Designing an antibody against a cache domain-containing protein

How can an antibody grip a surface where charged arginine and lysine side chains lie among nonpolar ones, largely on loops? That is the problem at this site on a cache domain-containing protein from Acetobacteraceae. All structures and outcomes here are computed predictions, and real binding may differ.

Target: MSRRLCLPALLLWGALASGAAAQEVGGAGQRAETERFLRDAVSYIDQVGPEQAFAAFNDPQGRFIVGERYVFCNRINGTVLAHGFNPALLGRNLASLRDARGKPFAAALIRIAVTEGQGWLSYEWFNPATRQTEVKDTLIIRVREDIVCGAGHYRR

Starting antibody Fv: VH: EVKLEESGAELVRPGASVTLSCAASGYILKNSDSHWVKQPPVGGLEWIGTLFSYDDYAAYNQNFKGRATLTADKSSSTAYMELRSLTSEDSAVYYCTREGLYRLGGMYDVALEYWGQGTSVTVSS VL: DIQMTQSPSSLSASLGGKVTITCQSSQDIDGFIGWYQHKPGKGPRLLIHYASKLQPDIPSRFSGSGSGRDYSFSISNLEPEDTATYYCLQTNNLLWTFGAGTKLELK

Predicted starting complex, target first:
Amino acid sequence: MSRRLCLPALLLWGALASGAAAQEVGGAGQRAETERFLRDAVSYIDQVGPEQAFAAFNDPQGRFIVGERYVFCNRINGTVLAHGFNPALLGRNLASLRDARGKPFAAALIRIAVTEGQGWLSYEWFNPATRQTEVKDTLIIRVREDIVCGAGHYRR
Amino acid sequence: EVKLEESGAELVRPGASVTLSCAASGYILKNSDSHWVKQPPVGGLEWIGTLFSYDDYAAYNQNFKGRATLTADKSSSTAYMELRSLTSEDSAVYYCTREGLYRLGGMYDVALEYWGQGTSVTVSS
Amino acid sequence: DIQMTQSPSSLSASLGGKVTITCQSSQDIDGFIGWYQHKPGKGPRLLIHYASKLQPDIPSRFSGSGSGRDYSFSISNLEPEDTATYYCLQTNNLLWTFGAGTKLELK
Repeated sequence: MSRRLCLPALLLWGALASGAAAQEVGGAGQRAETERFLRDAVSYIDQVGPEQAFAAFNDPQGRFIVGERYVFCNRINGTVLAHGFNPALLGRNLASLRDARGKPFAAALIRIAVTEGQGWLSYEWFNPATRQTEVKDTLIIRVREDIVCGAGHYRR
Repeated sequence: EVKLEESGAELVRPGASVTLSCAASGYILKNSDSHWVKQPPVGGLEWIGTLFSYDDYAAYNQNFKGRATLTADKSSSTAYMELRSLTSEDSAVYYCTREGLYRLGGMYDVALEYWGQGTSVTVSS
Repeated sequence: DIQMTQSPSSLSASLGGKVTITCQSSQDIDGFIGWYQHKPGKGPRLLIHYASKLQPDIPSRFSGSGSGRDYSFSISNLEPEDTATYYCLQTNNLLWTFGAGTKLELK
């Protein structure tokens, strides 16, 4: 009967299961946090209107910049309306540009928002917190007929 | 060496459809997109559309939307353009082309670096 | 849609001379413009990308400049093989637009 107590084996199994759960939570946790962050920004657009919301998103000292997280918005034609980290992008169009792997990140994000209403895309982008180009997972949402907004996180 | 080989000349009747093909051989940039360009006998070059290899989404010039369909077979590195409801105004040389990627800060710009020889399409009544 | 106005429609010039071709876009295109040479019986050839960046095998007598809505392309020290039609192409968005072209003939 003492062998059935296998408490050492159960503890080892429990530790392994805890470790696996921690890794799984890490990935799913980032997406959940990004979605909540973007949903809060979209709610703010509904409260104050796009013009005032974009001014808040563009504010480098604003509430919508948290570590490596920031909000961006584009017209469906690709024109940048808001970008929380890089004001040099405002008014520019990124639709023809590619990431380092050739991915048409801006065009693909816009397509996802227009055809699906929302969705995720992974691409390479500058991380303002580390100042390196890293893989970013971005959620994009269609917030108005001609406006899409997104936010992302950089993979750990 | 990169080479784009287009299908041969086409002689078709008004109202018909045609499908042009473009096979890539040699080194091709990973995830390159397919582009198509019209050269009419009178007038200048006209961009028809782009097929994005990432997700097979196609963007079309308004003049061709609804009449053109861009597709590709990635296993054979072959791009296709179907052009429907042909009229005499569709008589032209049609080019396939693939972009080159050029570093621009942390991103890449595109330009049409690789071109096929062109396919002549003649629409005759 | 972005319109591209290319001028002039044709040019006649002497060997060793210089020509300048312009493209004006209907809105700011941020330098996302390429210049192409097209000769009869051949596919177009990319000369310049991103307004001013010369392709590797293209001689330095070809040049491009401009910003915003106004772009120029020049060929100096003209040679017989420069007889061709030249096009600008804007690539600033999903819907690309060629200029109408400039036919260059050498005397």

Binder residues carry H: (heavy chain) or L: (light chain), and target residues have no prefix. Numbering is sequential along each chain. Each round modifies the template, the best design so far.

Round 1. H:Tyr54 rests against Lys103, Ala108 and Leu121. H:Tyr108 lies along Arg98, Asp99 and Ala100, with a backbone-to-backbone hydrogen bond to Arg98. Do H:Tyr54Asn and H:Tyr108Gln strengthen binding? Result: No, predicted binding weakens greatly, and no reliable pose emerges. The smaller amides probably cannot replace the packing of one or both rings.

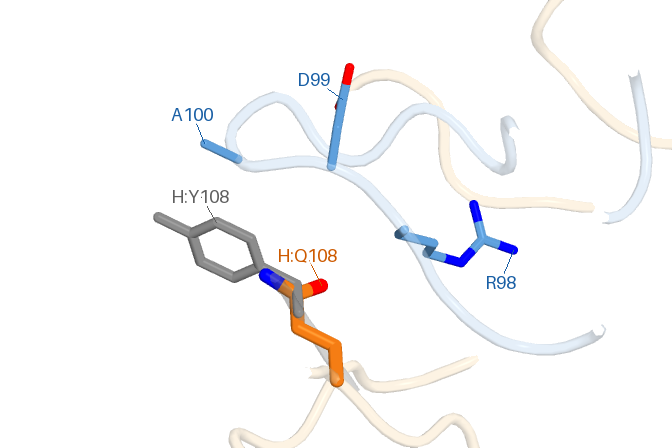
H:Tyr108Gln, with the old side chain gray, the new one orange, and target Arg98, Asp99 and Ala100 blue. These views use one predicted model apiece and draw its polar contacts as dashes; some don't hold up in repeat predictions, and the text doesn't count them.

Round 2. At the same two contacts, how do the aromatic substitutions H:Tyr54Phe and H:Tyr108Trp affect affinity? Result: Predicted affinity decreases sharply, and the binder's placement becomes uncertain. Tryptophan may be too bulky for the target loop, although its effect is not isolated.

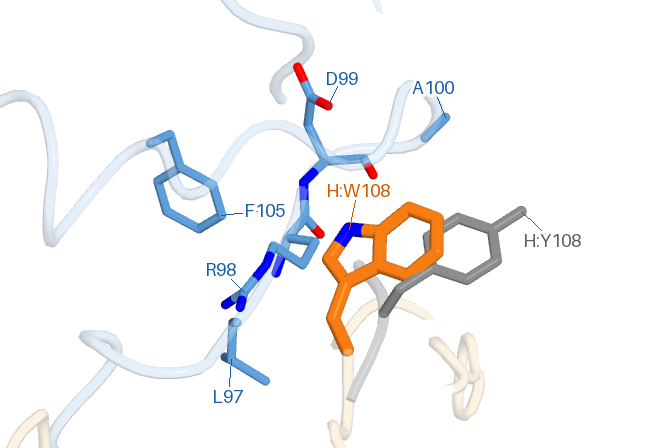
H:Tyr108Trp beside Arg98, Asp99 and Ala100.

Round 3. H:Asp33 forms a salt bridge with Arg98, while L:Asn92 grazes Asn93 and Ser96. Would H:Asp33Tyr with L:Asn92Asp be an upgrade? Result: No, a large predicted downgrade, with no dependable structure. Removing a negative partner for Arg98 is a plausible cause, though the new light-chain charge could contribute.

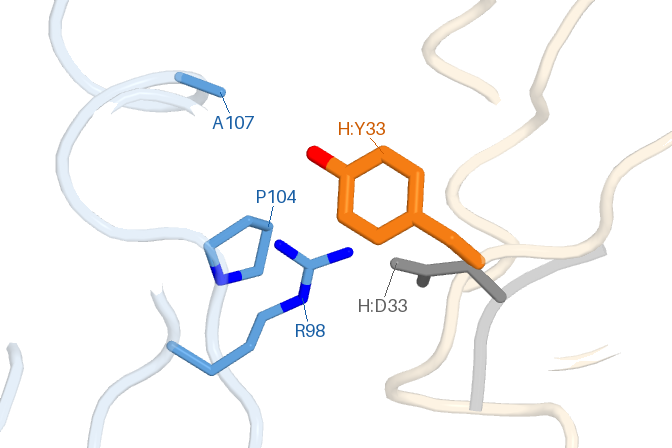
H:Asp33Tyr with Arg98, Pro104 and Ala107.

Round 4. H:Leu29 has no consistent target contact, and H:Asp109 only brushes Leu97. Are H:Leu29Ser and H:Asp109Ser good or bad news? Result: Good news for predicted binding, and both enter the template. H:Ser29 still lacks a partner, and H:Ser109 brushes Ser96. Elsewhere, H:Glu99 gains a salt bridge to Arg98 and H:Asn31 settles against Gly102, while H:Leu101 loses its packing on Arg98 and H:Tyr108 its packing on Asp99. The benefit seems indirect, perhaps through rearranged binder loops.

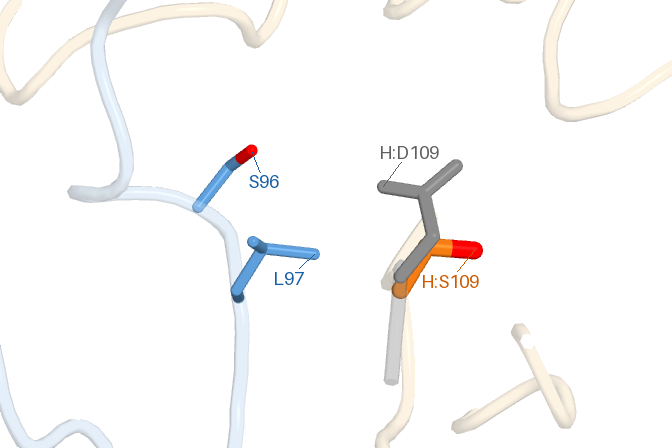
H:Asp109Ser near Ser96 and Leu97.

Round 5. H:Tyr54 now meets Lys103, Pro104, Ala108 and Leu121, while H:Leu101 skims Arg98 and Gly102. Do H:Tyr54Ala and H:Leu101Arg raise, lower or preserve binding? Result: They lower predicted binding steeply, leaving the pose unresolved. Alanine removes a broad packing surface, and the added arginine may repel Arg98.

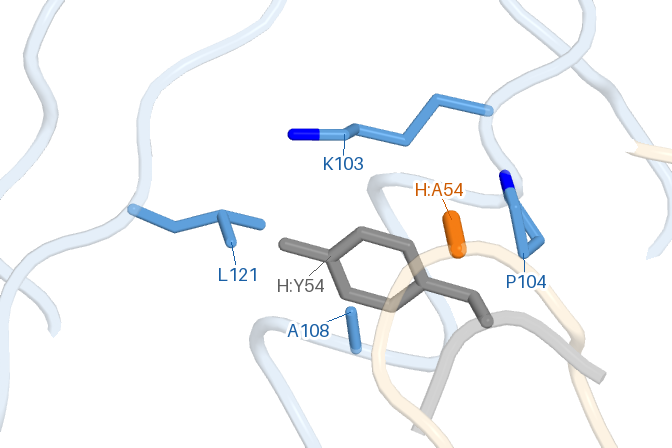
H:Tyr54Ala with Lys103, Pro104, Ala108 and Leu121.

Round 6. H:Tyr108 holds the Arg98 backbone and leans on Arg98 and Ala100, while L:Asn92 lightly touches Asn93, Ala95 and Ser96. Do H:Tyr108Glu and L:Asn92Met bring stronger binding? Result: No, modelled binding is far weaker, with no trustworthy pose. Glutamate may be costly to bury against this loop, but the methionine could share responsibility.

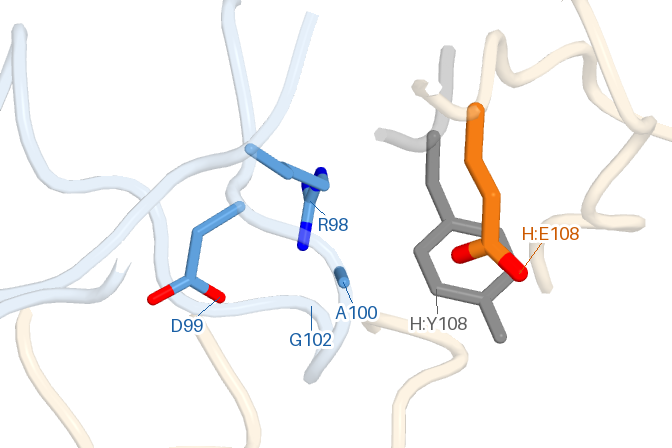
H:Tyr108Glu beside Arg98, Asp99 and Ala100.

Round 7. H:Asn31 hydrogen-bonds to the Arg101 backbone and touches Gly102, while H:Tyr54 covers the patch around Pro104. What do H:Asn31Tyr and H:Tyr54Phe do to affinity? Result: Computed affinity decreases greatly, and the binder cannot be placed reliably. A large ring may fit poorly where the compact asparagine meets the target backbone, though the two effects are not separated.

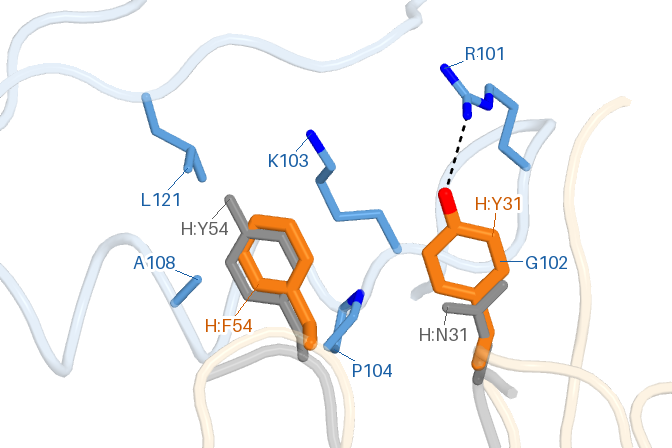
H:Asn31Tyr and H:Tyr54Phe with Arg101, Gly102, Lys103 and Pro104.

Round 8. H:Tyr57 lies against Arg111, and L:Phe32 against Ser96 and Leu97. Would swapping in H:Tyr57Ser and L:Phe32Tyr be an upgrade? Result: No, a severe predicted downgrade. The binder shifts, H:Ser57 scarcely reaches Arg111, and L:Tyr32 has no lasting contact. Packing also disappears between H:Phe52 and Ala107, H:Tyr54 and Leu121, and H:Asp55 and Arg111. Either losing the ring beside Arg111 or adding a hydroxyl near Leu97 could unseat the binder.

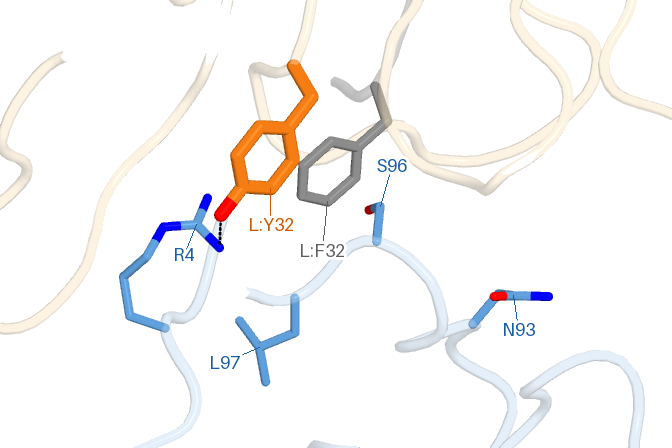
L:Phe32Tyr with Asn93, Ser96 and Leu97.

Round 9. H:Met107 nestles against Leu97, Phe105 and Trp125, and H:Tyr54 still covers the Pro104 patch. Are H:Tyr54Phe and H:Met107Tyr good or bad news? Result: Neither, as predicted binding is about the same, and the template stays. H:Tyr107 keeps the methionine's partners, adds Leu89 and hydrogen-bonds to Arg92. H:Phe54 keeps all but Leu121. Packing gains at H:Leu101 and H:Tyr108 may offset losses at H:Asn31, H:Phe52 and H:Asp55. Since H:Phe54 is tolerated here, its companions become the likelier culprits in rounds 2 and 7.

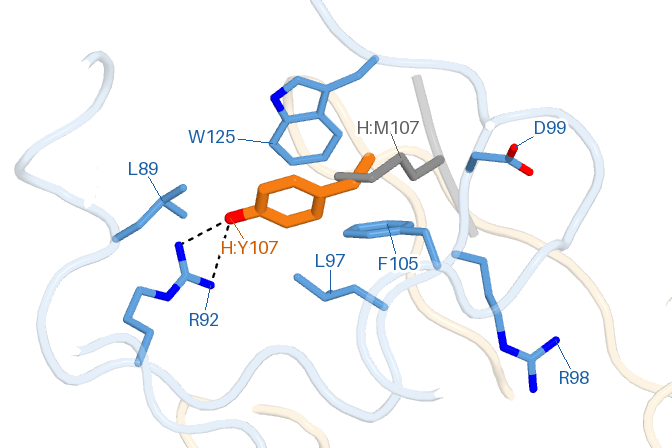
H:Met107Tyr with Leu89, Arg92, Leu97, Phe105 and Trp125.

Round 10. L:Phe32 contacts Ser96 and Leu97, while L:Leu95 has no regular target partner. Do L:Phe32Leu and L:Leu95Ile raise, lower or preserve binding? Result: They raise predicted binding, and both join the template. L:Leu32 packs against Leu97, and L:Ile95 remains unengaged. Leucine may fit this nonpolar spot better than a ring, or isoleucine may help shape its own loop.

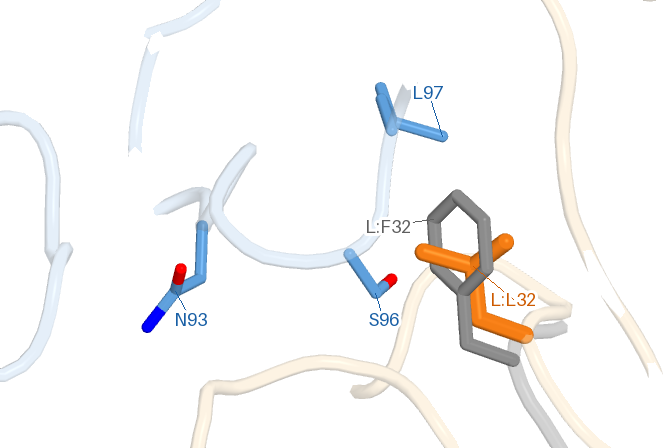
L:Phe32Leu with Asn93, Ser96 and Leu97.

Round 11. Neither H:Lys30 nor H:Asp56 consistently touches the target. Do H:Lys30Thr and H:Asp56Ser strengthen binding? Result: No, predicted binding roughly matches the template, which is retained. H:Leu101 regains packing on Arg98, but neither new residue engages the target, which probably explains the tolerance.

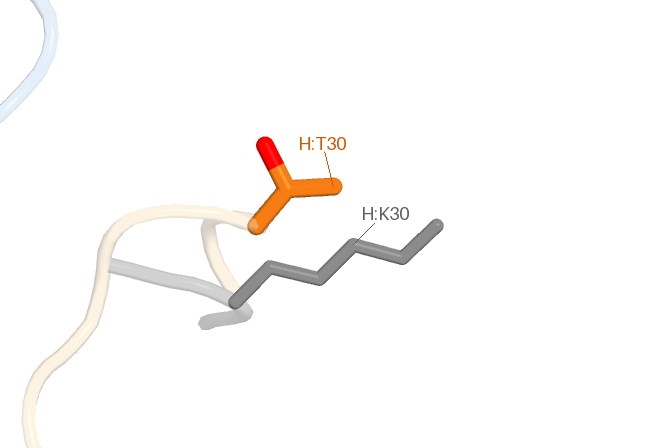
H:Lys30Thr, with no target residue close enough to draw.

Round 12. H:Asn31 contacts the Arg101 backbone and Gly102, and L:Leu32 meets Leu97. How do H:Asn31Tyr and the reversion L:Leu32Phe affect affinity? Result: Expected affinity decreases sharply. H:Tyr31 lies on Arg101 and Gly102, trading the hydrogen bond to Arg101 for a backbone-mediated one with Arg98. L:Phe32 still meets Leu97. These contacts do not readily explain so large a drop, though rounds 7 and 10 cast suspicion on both substitutions.

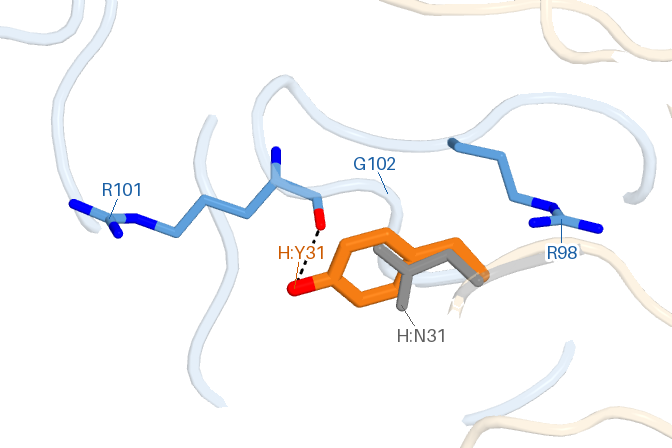
H:Asn31Tyr with Arg98, Arg101 and Gly102.

Round 13. H:Met107 sits against Leu97, Phe105 and Trp125, while H:Tyr108 touches Ala100 and bonds to the Arg98 backbone. Would H:Met107Lys with H:Tyr108Ala be an upgrade? Result: No, a major predicted downgrade. H:Ala108 keeps only the backbone bond, and H:Lys107 merely skirts Arg98, Asp99 and Ala100. The binder moves, losing the packing of L:Asp30 on Arg92 and L:Leu32 on Leu97. A charge probably suits the hydrophobic patch poorly, and alanine offers little surface.

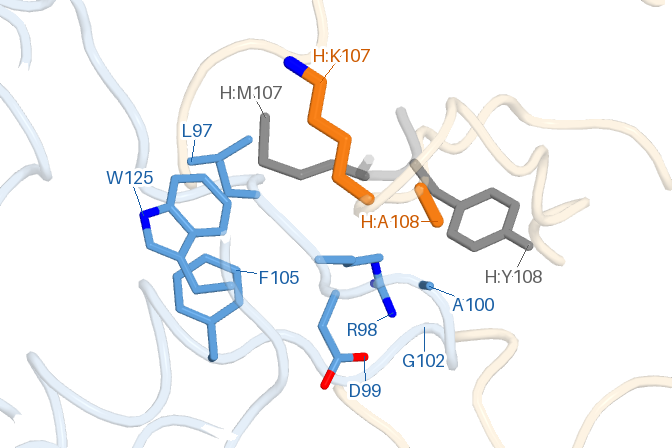
H:Met107Lys and H:Tyr108Ala with Leu97, Arg98, Ala100, Phe105 and Trp125.

Round 14. H:Glu99 forms a salt bridge with Arg98, and H:Tyr108 engages Ala100 and the Arg98 backbone. Are H:Glu99Ser and H:Tyr108Leu good or bad news? Result: Neither, as computed binding changes little, and the template stands. The salt bridge disappears, but H:Leu108 keeps the backbone bond and packs against Arg98 and Ala100, while H:Asn31 gains a backbone-mediated bond with Arg98. Leucine appears to be an adequate stand-in, and the new contacts may compensate for the lost charge.

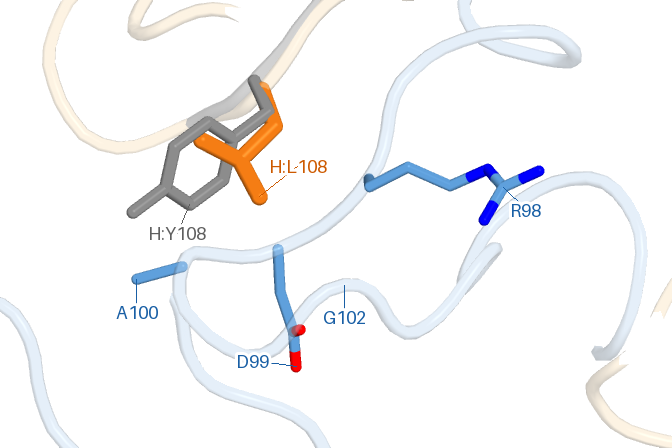
H:Tyr108Leu beside Arg98, Asp99 and Ala100.

The best design is the template from round 10, carrying H:Leu29Ser, H:Asp109Ser, L:Phe32Leu and L:Leu95Ile. It is predicted to bind far better than the start, with a confidently modelled interface.

Final design: VH: EVKLEESGAELVRPGASVTLSCAASGYISKNSDSHWVKQPPVGGLEWIGTLFSYDDYAAYNQNFKGRATLTADKSSSTAYMELRSLTSEDSAVYYCTREGLYRLGGMYSVALEYWGQGTSVTVSS VL: DIQMTQSPSSLSASLGGKVTITCQSSQDIDGLIGWYQHKPGKGPRLLIHYASKLQPDIPSRFSGSGSGRDYSFSISNLEPEDTATYYCLQTNNLIWTFGAGTKLELK

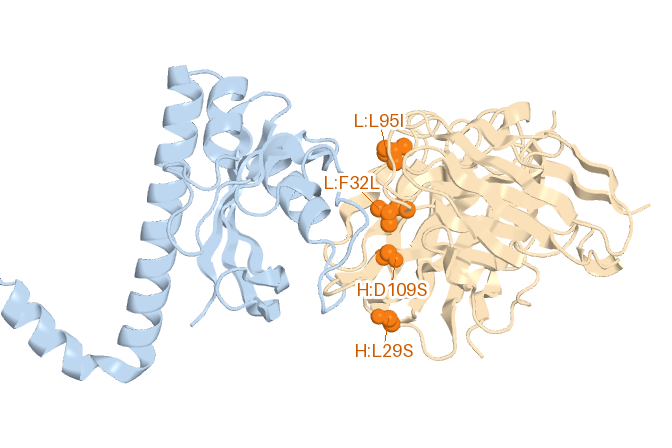
The final complex, with the target pale blue, the binder pale orange and the substituted side chains as orange spheres.

The predictions favor acidic partners for the target's arginines: H:Asp33 for Arg98, L:Asp30 for Arg92, and H:Asp55, alongside the H:Tyr57 ring, for Arg111. The additional bridge from H:Glu99 appears replaceable. For packing, they favor an aromatic ring at H:54, methionine or tyrosine at H:107, tyrosine or leucine at H:108, and leucine at L:32, with a compact asparagine at H:31 to meet the target backbone.

They disfavor small side chains at H:54 and H:57, positive charge at H:101 and H:107, tyrosine at H:31, H:33 and L:32, and tiny, strongly polar or oversized residues at H:108. Because every substitution comes paired with another, each single-position preference remains an inference.